Fitting a nanobody to a DUF6916 domain-containing protein

A surface of strands and loops that mixes aliphatic and acidic side chains poses a double problem: a binder must cover the hydrocarbon while leaving carboxylates and exposed backbone groups with hydrogen-bonding partners. The target here, a DUF6916 domain-containing protein from the Rhizobium/Agrobacterium group, presents such a surface to a nanobody. All structures are modeled, and the effects on binding are computed estimates that no experiment has tested.

Target sequence: MSISILNAGHLRPFVGTSFNLINEGGTSRVLLDKVIEYPASTAPGSSRTAFSMFFSLQKSESAQIESGHFAIEHDDLETIALVYIERILGSRPDKIRLEAAFN

Starting nanobody: QVQLQESGGGLVQAGGSLRLSCAASGNTSGILIMGWYRQAPGKERELVASIIGDRYTKYADSVKGRFTISRDNAKNTVYLQMNSLKPEDTAVYYCAAATTYPPNTVFGPNAPGLYWGQGTQVTVSS

Modelled complex:
Amino acid sequence: MSISILNAGHLRPFVGTSFNLINEGGTSRVLLDKVIEYPASTAPGSSRTAFSMFFSLQKSESAQIESGHFAIEHDDLETIALVYIERILGSRPDKIRLEAAFN
Amino acid sequence: QVQLQESGGGLVQAGGSLRLSCAASGNTSGILIMGWYRQAPGKERELVASIIGDRYTKYADSVKGRFTISRDNAKNTVYLQMNSLKPEDTAVYYCAAATTYPPNTVFGPNAPGLYWGQGTQVTVSS
Repeated sequence: MSISILNAGHLRPFVGTSFNLINEGGTSRVLLDKVIEYPASTAPGSSRTAFSMFFSLQKSESAQIESGHFAIEHDDLETIALVYIERILGSRPDKIRLEAAFN
Repeated sequence: QVQLQESGGGLVQAGGSLRLSCAASGNTSGILIMGWYRQAPGKERELVASIIGDRYTKYADSVKGRFTISRDNAKNTVYLQMNSLKPEDTAVYYCAAATTYPPNTVFGPNAPGLYWGQGTQVTVSS
């Protein structure tokens, strides 16, 4: 599938699947937990409703990831070249939670 | 501005090999993804292989095990080693690059913001 403008609809079929987050430090395998739209945060005149991807991975010494810029990759999707991804607070002490926001 | 120049195309018999090169020049410091697309007559442009940085590679199913993408970051050059070529590999091969600007650029044939080479013809005869 060829994507000209990325939107939440492109990503929803992949909720529950694993993605790779890639930066200079390496690759982190994460689970896409949900995709949430924010119509009230959508810029006037935008052809795309603002949305976020929420990811998680098991906390471990080898699974250390902080906020930063990543490529987001999945075997069945075109890669998103550079996305700021923020490590966020979660209710589970055994997991790292991440958010990628798209305006 | 980034300029991309392909080389290495040509005519080869089925079962043969070719190596394509794509050199980037201009403002290359922000190039994150480079890759190869191909377009056969009457077909849409399709991803062949891509590389993020110098180590994360992705391949179309039709070329896995036969083609290898690599990148020399010092020269901002990406290579496509094509082995065990088949007539169905016949196409114009295009180099493409995505930079860090604008953010959230999709690496795809219809995505805005990508840089493209002019293409190099690969013809595989039976």

Numbering is sequential along each chain and follows no antibody scheme, and residues belong to the nanobody unless marked as the target's. In the starting model, CDR1 lies against target T79, A81 and L82, CDR2 meets the strands bearing target I22 and E73, and CDR3 hydrogen-bonds along the backbone of the target T79–L82 loop. Each mutant is made from, and compared with, the best design so far, called the reference.

1. The L32I/F107L mutant is predicted to lose much of its affinity for the target. In the reference, L32 rests against target A81 and L82, and the backbone of F107 hydrogen-bonds to that of target T79. Both edits preserve hydrophobicity but alter shape, and the mutant cannot be placed reliably on the target. Either could be responsible, and neither is kept.

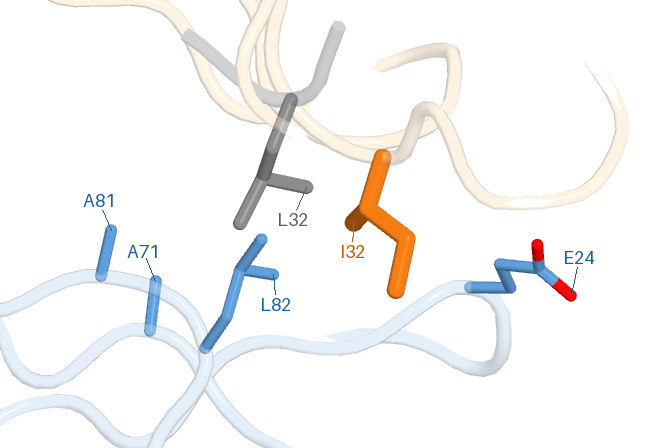
L32I is shown near target E24, A71, A81 and L82, with the old side chain gray, the new one orange and target residues blue. The close-ups each come from a single predicted structure, whose polar contacts are dashed; a bond that most other predictions lack is treated as absent in the text.

2. The N110P/A111N mutant's predicted affinity sinks far below that of the reference. N110 hydrogen-bonds to target S2, while A111 only grazes target I3 and S4. Proline lacks the amide side chain and restricts the backbone, a plausible cost, but no dependable complex emerges and the two effects cannot be separated. The reference stands.

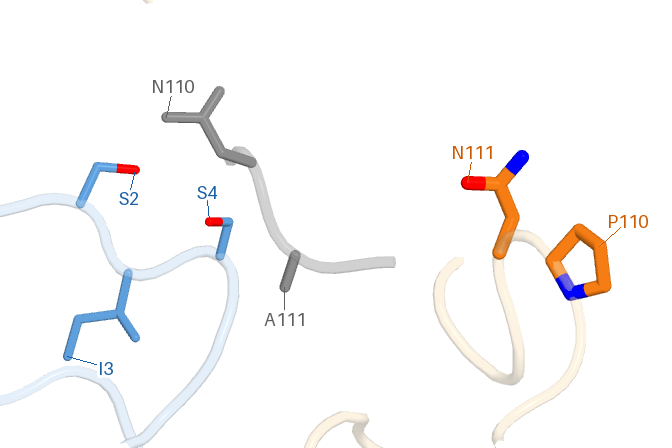
N110P/A111N is laid onto the earlier design's pose beside target S2, I3 and S4.

3. Due to I33L/F107L, the modeled interaction is severely undermined. I33 lies against target T79 and A81, on the same loop that F107 holds through its backbone. Reshaping both residues may disturb the fit to that loop, although the mutant's position is too uncertain to show how. Both edits are discarded.

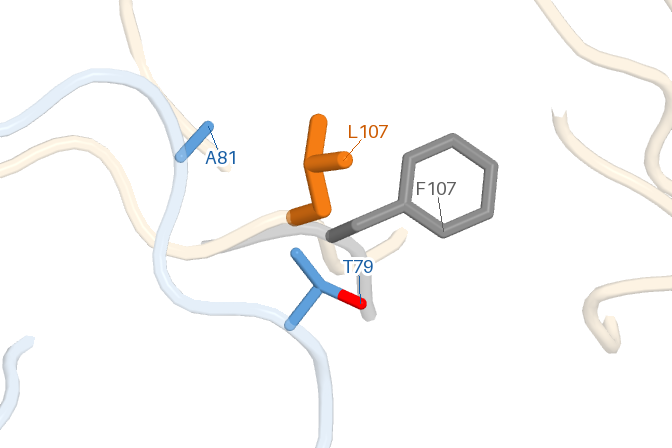
F107L is shown with target T79 and A81.

4. The I33Y mutant is expected to bind far more weakly. Isoleucine's contacts with target T79 and A81 give way to a poorly defined complex. This single edit suggests that the position needs the compact, β-branched shape of isoleucine, which a long aromatic side chain cannot imitate. I33 stays.

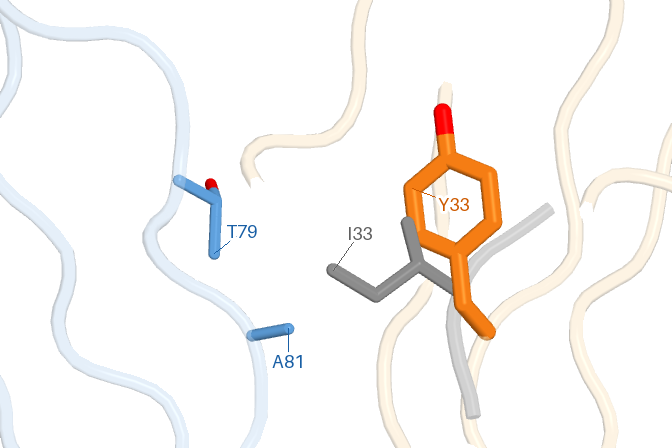
I33Y is shown with target T79 and A81.

5. The S50A mutant's computed affinity rises above that of the reference. Serine at this CDR2 position has no steady contact with the target, whereas alanine brushes target I80, and Y56 gains a contact with target T27. Removing a hydroxyl near an aliphatic side chain may help CDR2 settle, although so light a touch is only a partial explanation. This mutant becomes the reference.

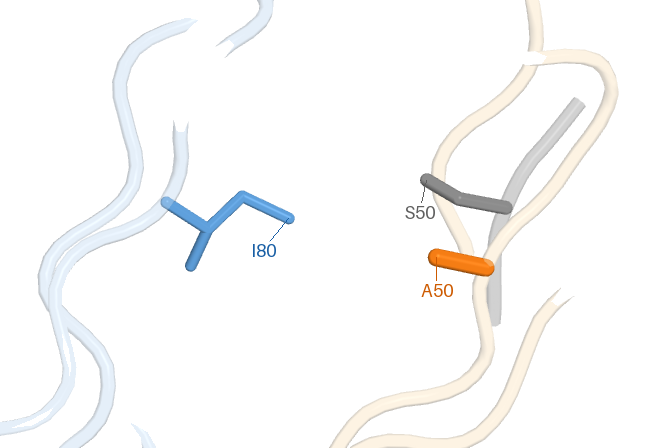
S50A is shown beside target I80.

6. Due to N104M/F107L, the predicted interaction is greatly weakened. In the current reference, N104 lies against target F102, and F107 both touches target I80 and pairs with its backbone. The mutant finds no well-defined orientation, perhaps because this stretch of CDR3 is sensitive to side-chain shape. Neither edit is isolated, and both are dropped.

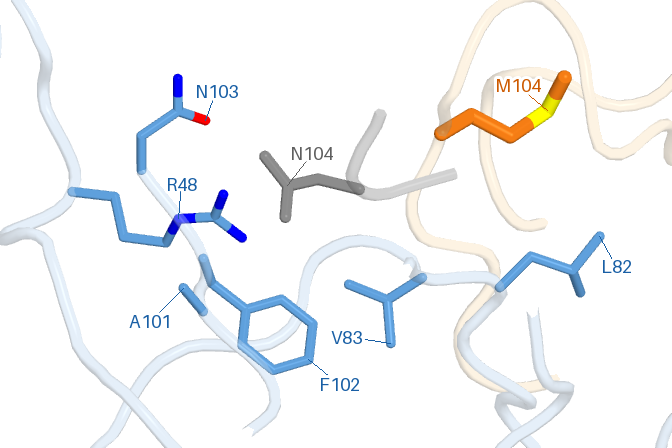
N104M is laid onto the earlier design's pose near target R48, L82, V83 and F102.

7. The L32F/Y56T mutant is predicted to keep roughly the affinity of the reference. L32 contacts target N23, E24 and L82, whereas phenylalanine spreads over target I22, N23, A71 and L82. Y56 hydrogen-bonds to target N20 and E73 and also covers target I22 and T27, but threonine retains only the contact with target I22. Added nonpolar contact at one position may offset lost bonds at the other. With no net gain, the reference is unchanged.

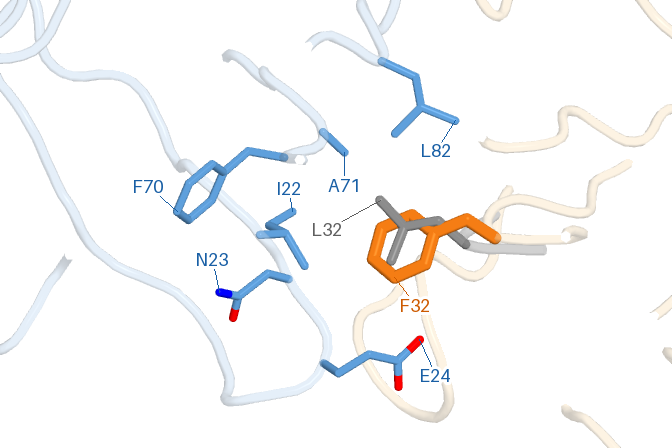
L32F is shown among target I22, N23, E24, A71 and L82.

8. The D54L/K58L mutant's modeled affinity falls far below that of the reference. D54 only skims target E24, but K58 forms a salt bridge with target E73 and hydrogen-bonds to the backbone of target H74 and L77. A leucine side chain can do neither, and the mutant has no reliable binding geometry. Loss of the ammonium group is a likely cause, though D54L may contribute. Neither edit is retained.

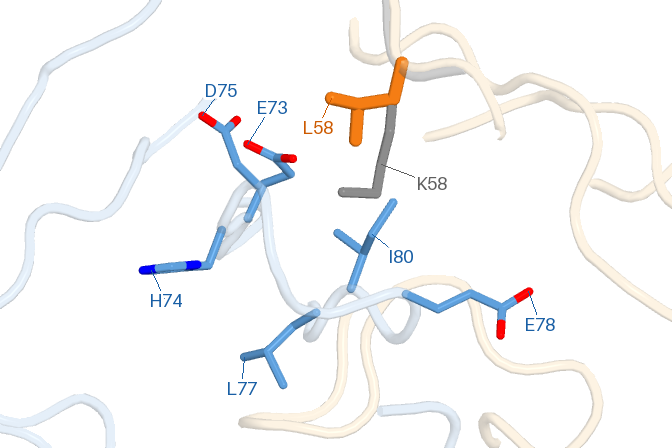
K58L is laid onto the earlier design's pose near target E73, H74, L77, E78 and I80.

9. Due to D54S, the computed interaction is badly undermined. The aspartate has only a glancing contact with target E24, yet the serine mutant cannot be positioned with any certainty. Removing a negative charge beside a glutamate would seem harmless, so the contacts do not explain this result. The reference stands.

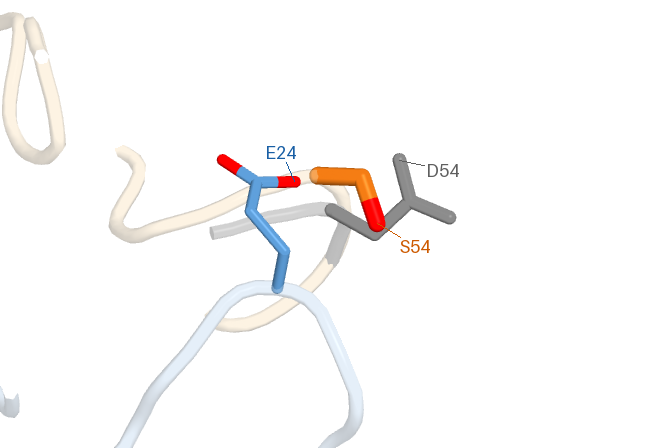
D54S is shown beside target E24.

10. The I33L mutant is predicted to suffer a large loss of affinity. I33 sits against target I80 and L82 in this reference, and its replacement leaves the complex ill defined. Leucine is an isomer of isoleucine, so the position of the branch appears to matter even when size and hydrophobicity are preserved. The edit is rejected.

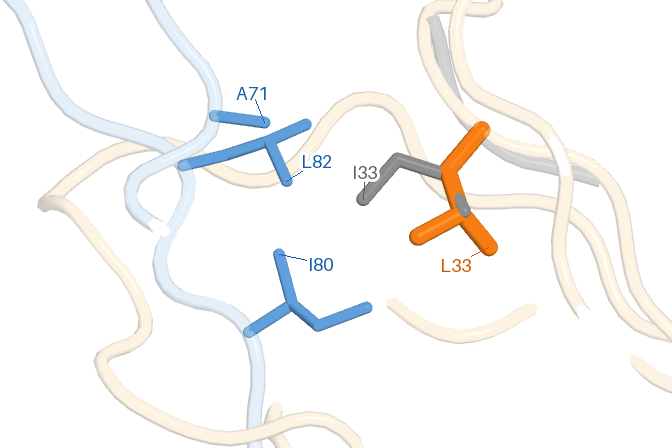
I33L is laid onto the earlier design's pose near target A71, I80 and L82.

11. The A50S/G53Y mutant's predicted affinity climbs above that of the reference. G53 scarcely reaches target N23, whereas tyrosine lies across target I22, N23 and E24. The light contact of position 50 with target I80 disappears, as does that of Y56 with target T27. Because A50S restores the original serine, this mutant differs from the start only by G53Y, which points to the surface covered by the ring as the source of the gain. It becomes the reference.

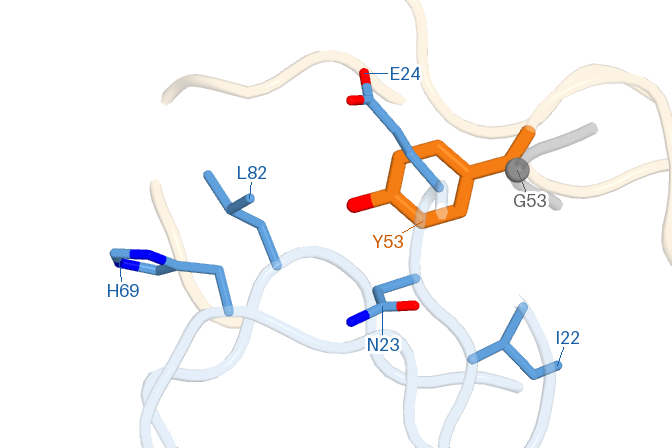
G53Y is shown with target I22, N23, E24, H69 and L82.

12. Due to Y56W/F107L, the modeled interaction is sharply weakened. Y56 hydrogen-bonds to target N20 and E73, and F107 pairs with the backbone of target T79. Tryptophan is bulkier than tyrosine and lacks its hydroxyl, but the complex is too uncertain to interpret. F107L also occurs in the large predicted losses of mutants 1, 3 and 6, so Y56W cannot be singled out. Both edits are set aside.

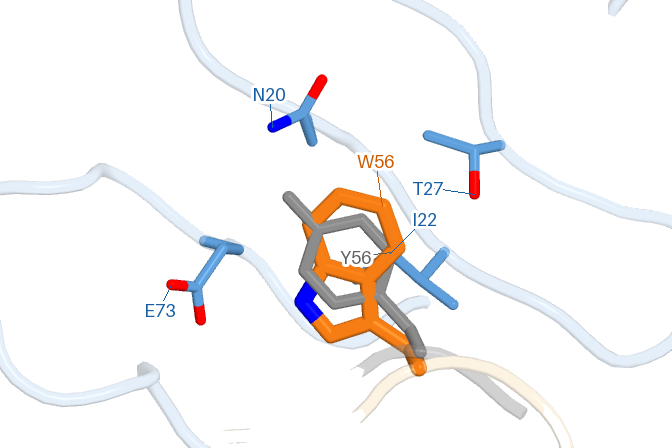
Y56W is shown with target N20, I22, T27 and E73.

13. The N104W mutant is expected to lose affinity for the target. Tryptophan keeps the contact with target F102 and reaches target L6, R48, I80 and V83, but the backbone hydrogen bond to target L82 is lost. Elsewhere, L32 gains contact with target A81, while K58 loses its packing against target E73 and P109 its contact with target S2. The large ring may shift the interface at a cost that the extra surface does not repay. N104 stays.

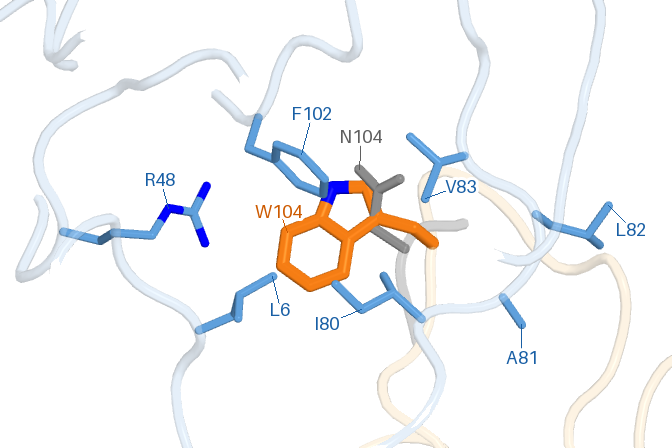
N104W is shown among target L6, R48, I80, L82, V83 and F102.

14. The I33K mutant's computed affinity drops far below that of the reference. A flexible, charged chain replaces the hydrocarbon resting on target T79 and A81, and no trustworthy arrangement of the complex results. Together with tyrosine and leucine, lysine supports the inference that this position depends on isoleucine's particular shape. The edit is discarded.

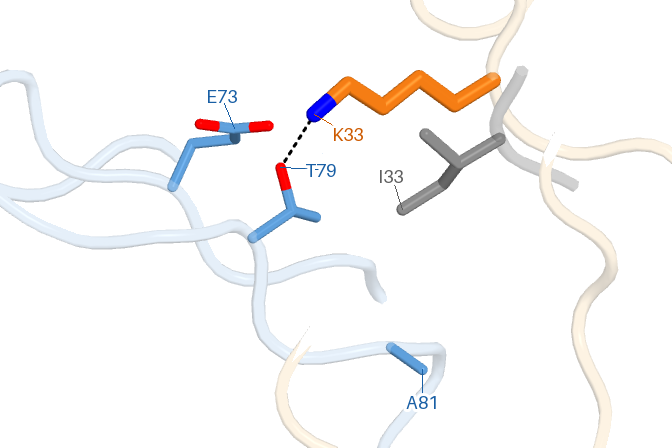
I33K is shown with target E73, T79 and A81.

15. Due to Y53A/P109S, the predicted interaction is heavily undermined. Alanine removes the ring that covers target I22, N23 and E24, while serine replaces a rigid CDR3 proline that touches target S2. The mutant's placement is uncertain. The result fits a useful role for Y53, but a looser CDR3 could also contribute. The reference is retained.

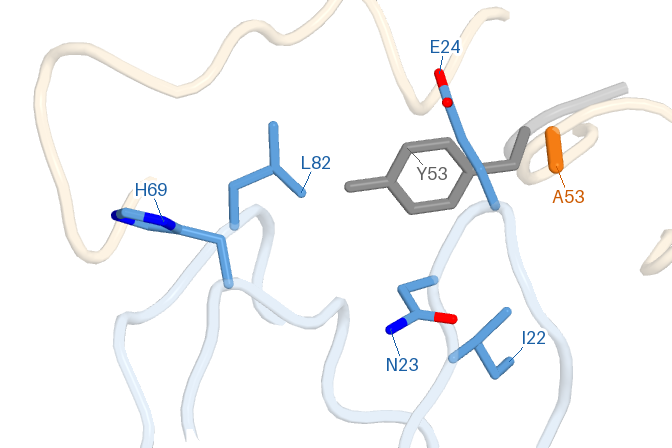
Y53A is shown near target I22, N23 and E24.

16. The A98V/G108R mutant is predicted to bind much less tightly. In CDR3, A98 lightly touches target A81 and G108 just reaches target E78. Arginine might in principle pair with that glutamate, but no convincing complex forms. These faint contacts do not explain the loss, although either small residue could be needed for the shape of the loop. Neither edit is kept.

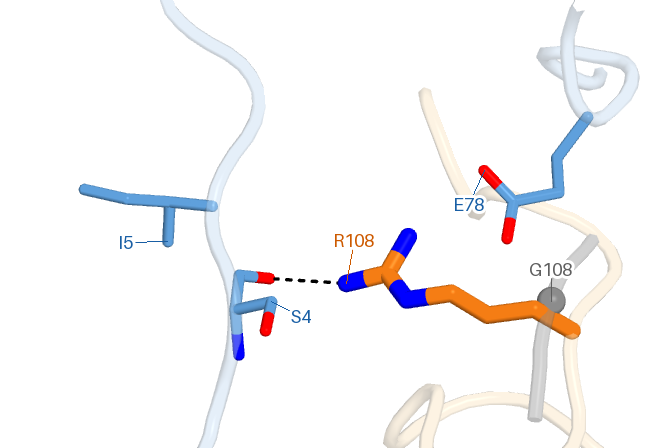
G108R is shown with target S4, I5 and E78.

17. The D54S/T105I mutant's modeled affinity rises above that of the reference. Isoleucine preserves threonine's β-branch and its backbone hydrogen bond to target A81, and adds packing against that alanine, while V106 loses contact with target L6. Position 54 has no steady target contact before or after. The added nonpolar contact is the likelier cause, but D54S was tried alone only in a different background, so the credit remains unassigned. Both edits are carried forward.

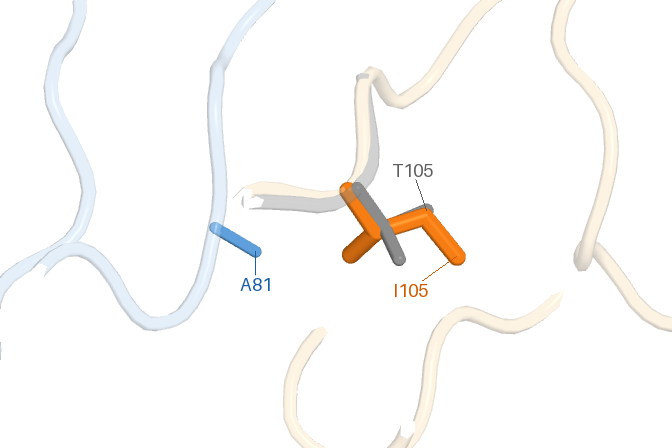
T105I is shown beside target A81.

The best design is mutant 17, which differs from the start by G53Y/D54S/T105I. It is predicted to bind far better than the starting nanobody, and its interface is modeled with confidence.

Final sequence: QVQLQESGGGLVQAGGSLRLSCAASGNTSGILIMGWYRQAPGKERELVASIIYSRYTKYADSVKGRFTISRDNAKNTVYLQMNSLKPEDTAVYYCAAATTYPPNIVFGPNAPGLYWGQGTQVTVSS

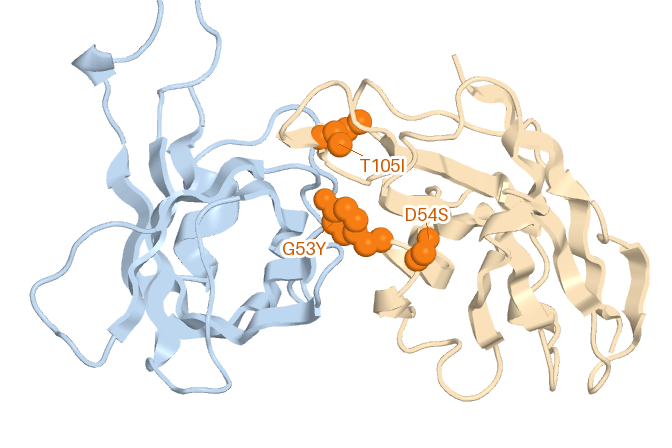
The whole final complex is shown with the target pale blue, the nanobody pale orange and the side chains that differ from the start as orange spheres.

The predictions favor a binder that pairs its backbone with the target T79–L82 loop and surrounds those bonds with well-fitted hydrocarbon. N104, I105 and F107 supply the backbone bonds, while L32, I33 and I105 supply the aliphatic cover. Nearby, V106 meets target I3 and E78, and N110 hydrogen-bonds to target S2. In CDR2, the models favor an aromatic ring at 53 over target I22–E24, a tyrosine at 56 to bond with target N20 and E73, and a lysine at 58 for target E73 and the neighboring backbone. Positions 32 and 56 have some latitude, since L32F/Y56T is tolerated as a pair.

The predictions argue against leucine, tyrosine or lysine at 33 and against tryptophan at 104. They also cast doubt on F107L and K58L, although neither is tested alone. On this surface, modeled binding seems to benefit from added contact when the existing side-chain fit and backbone hydrogen bonds are preserved.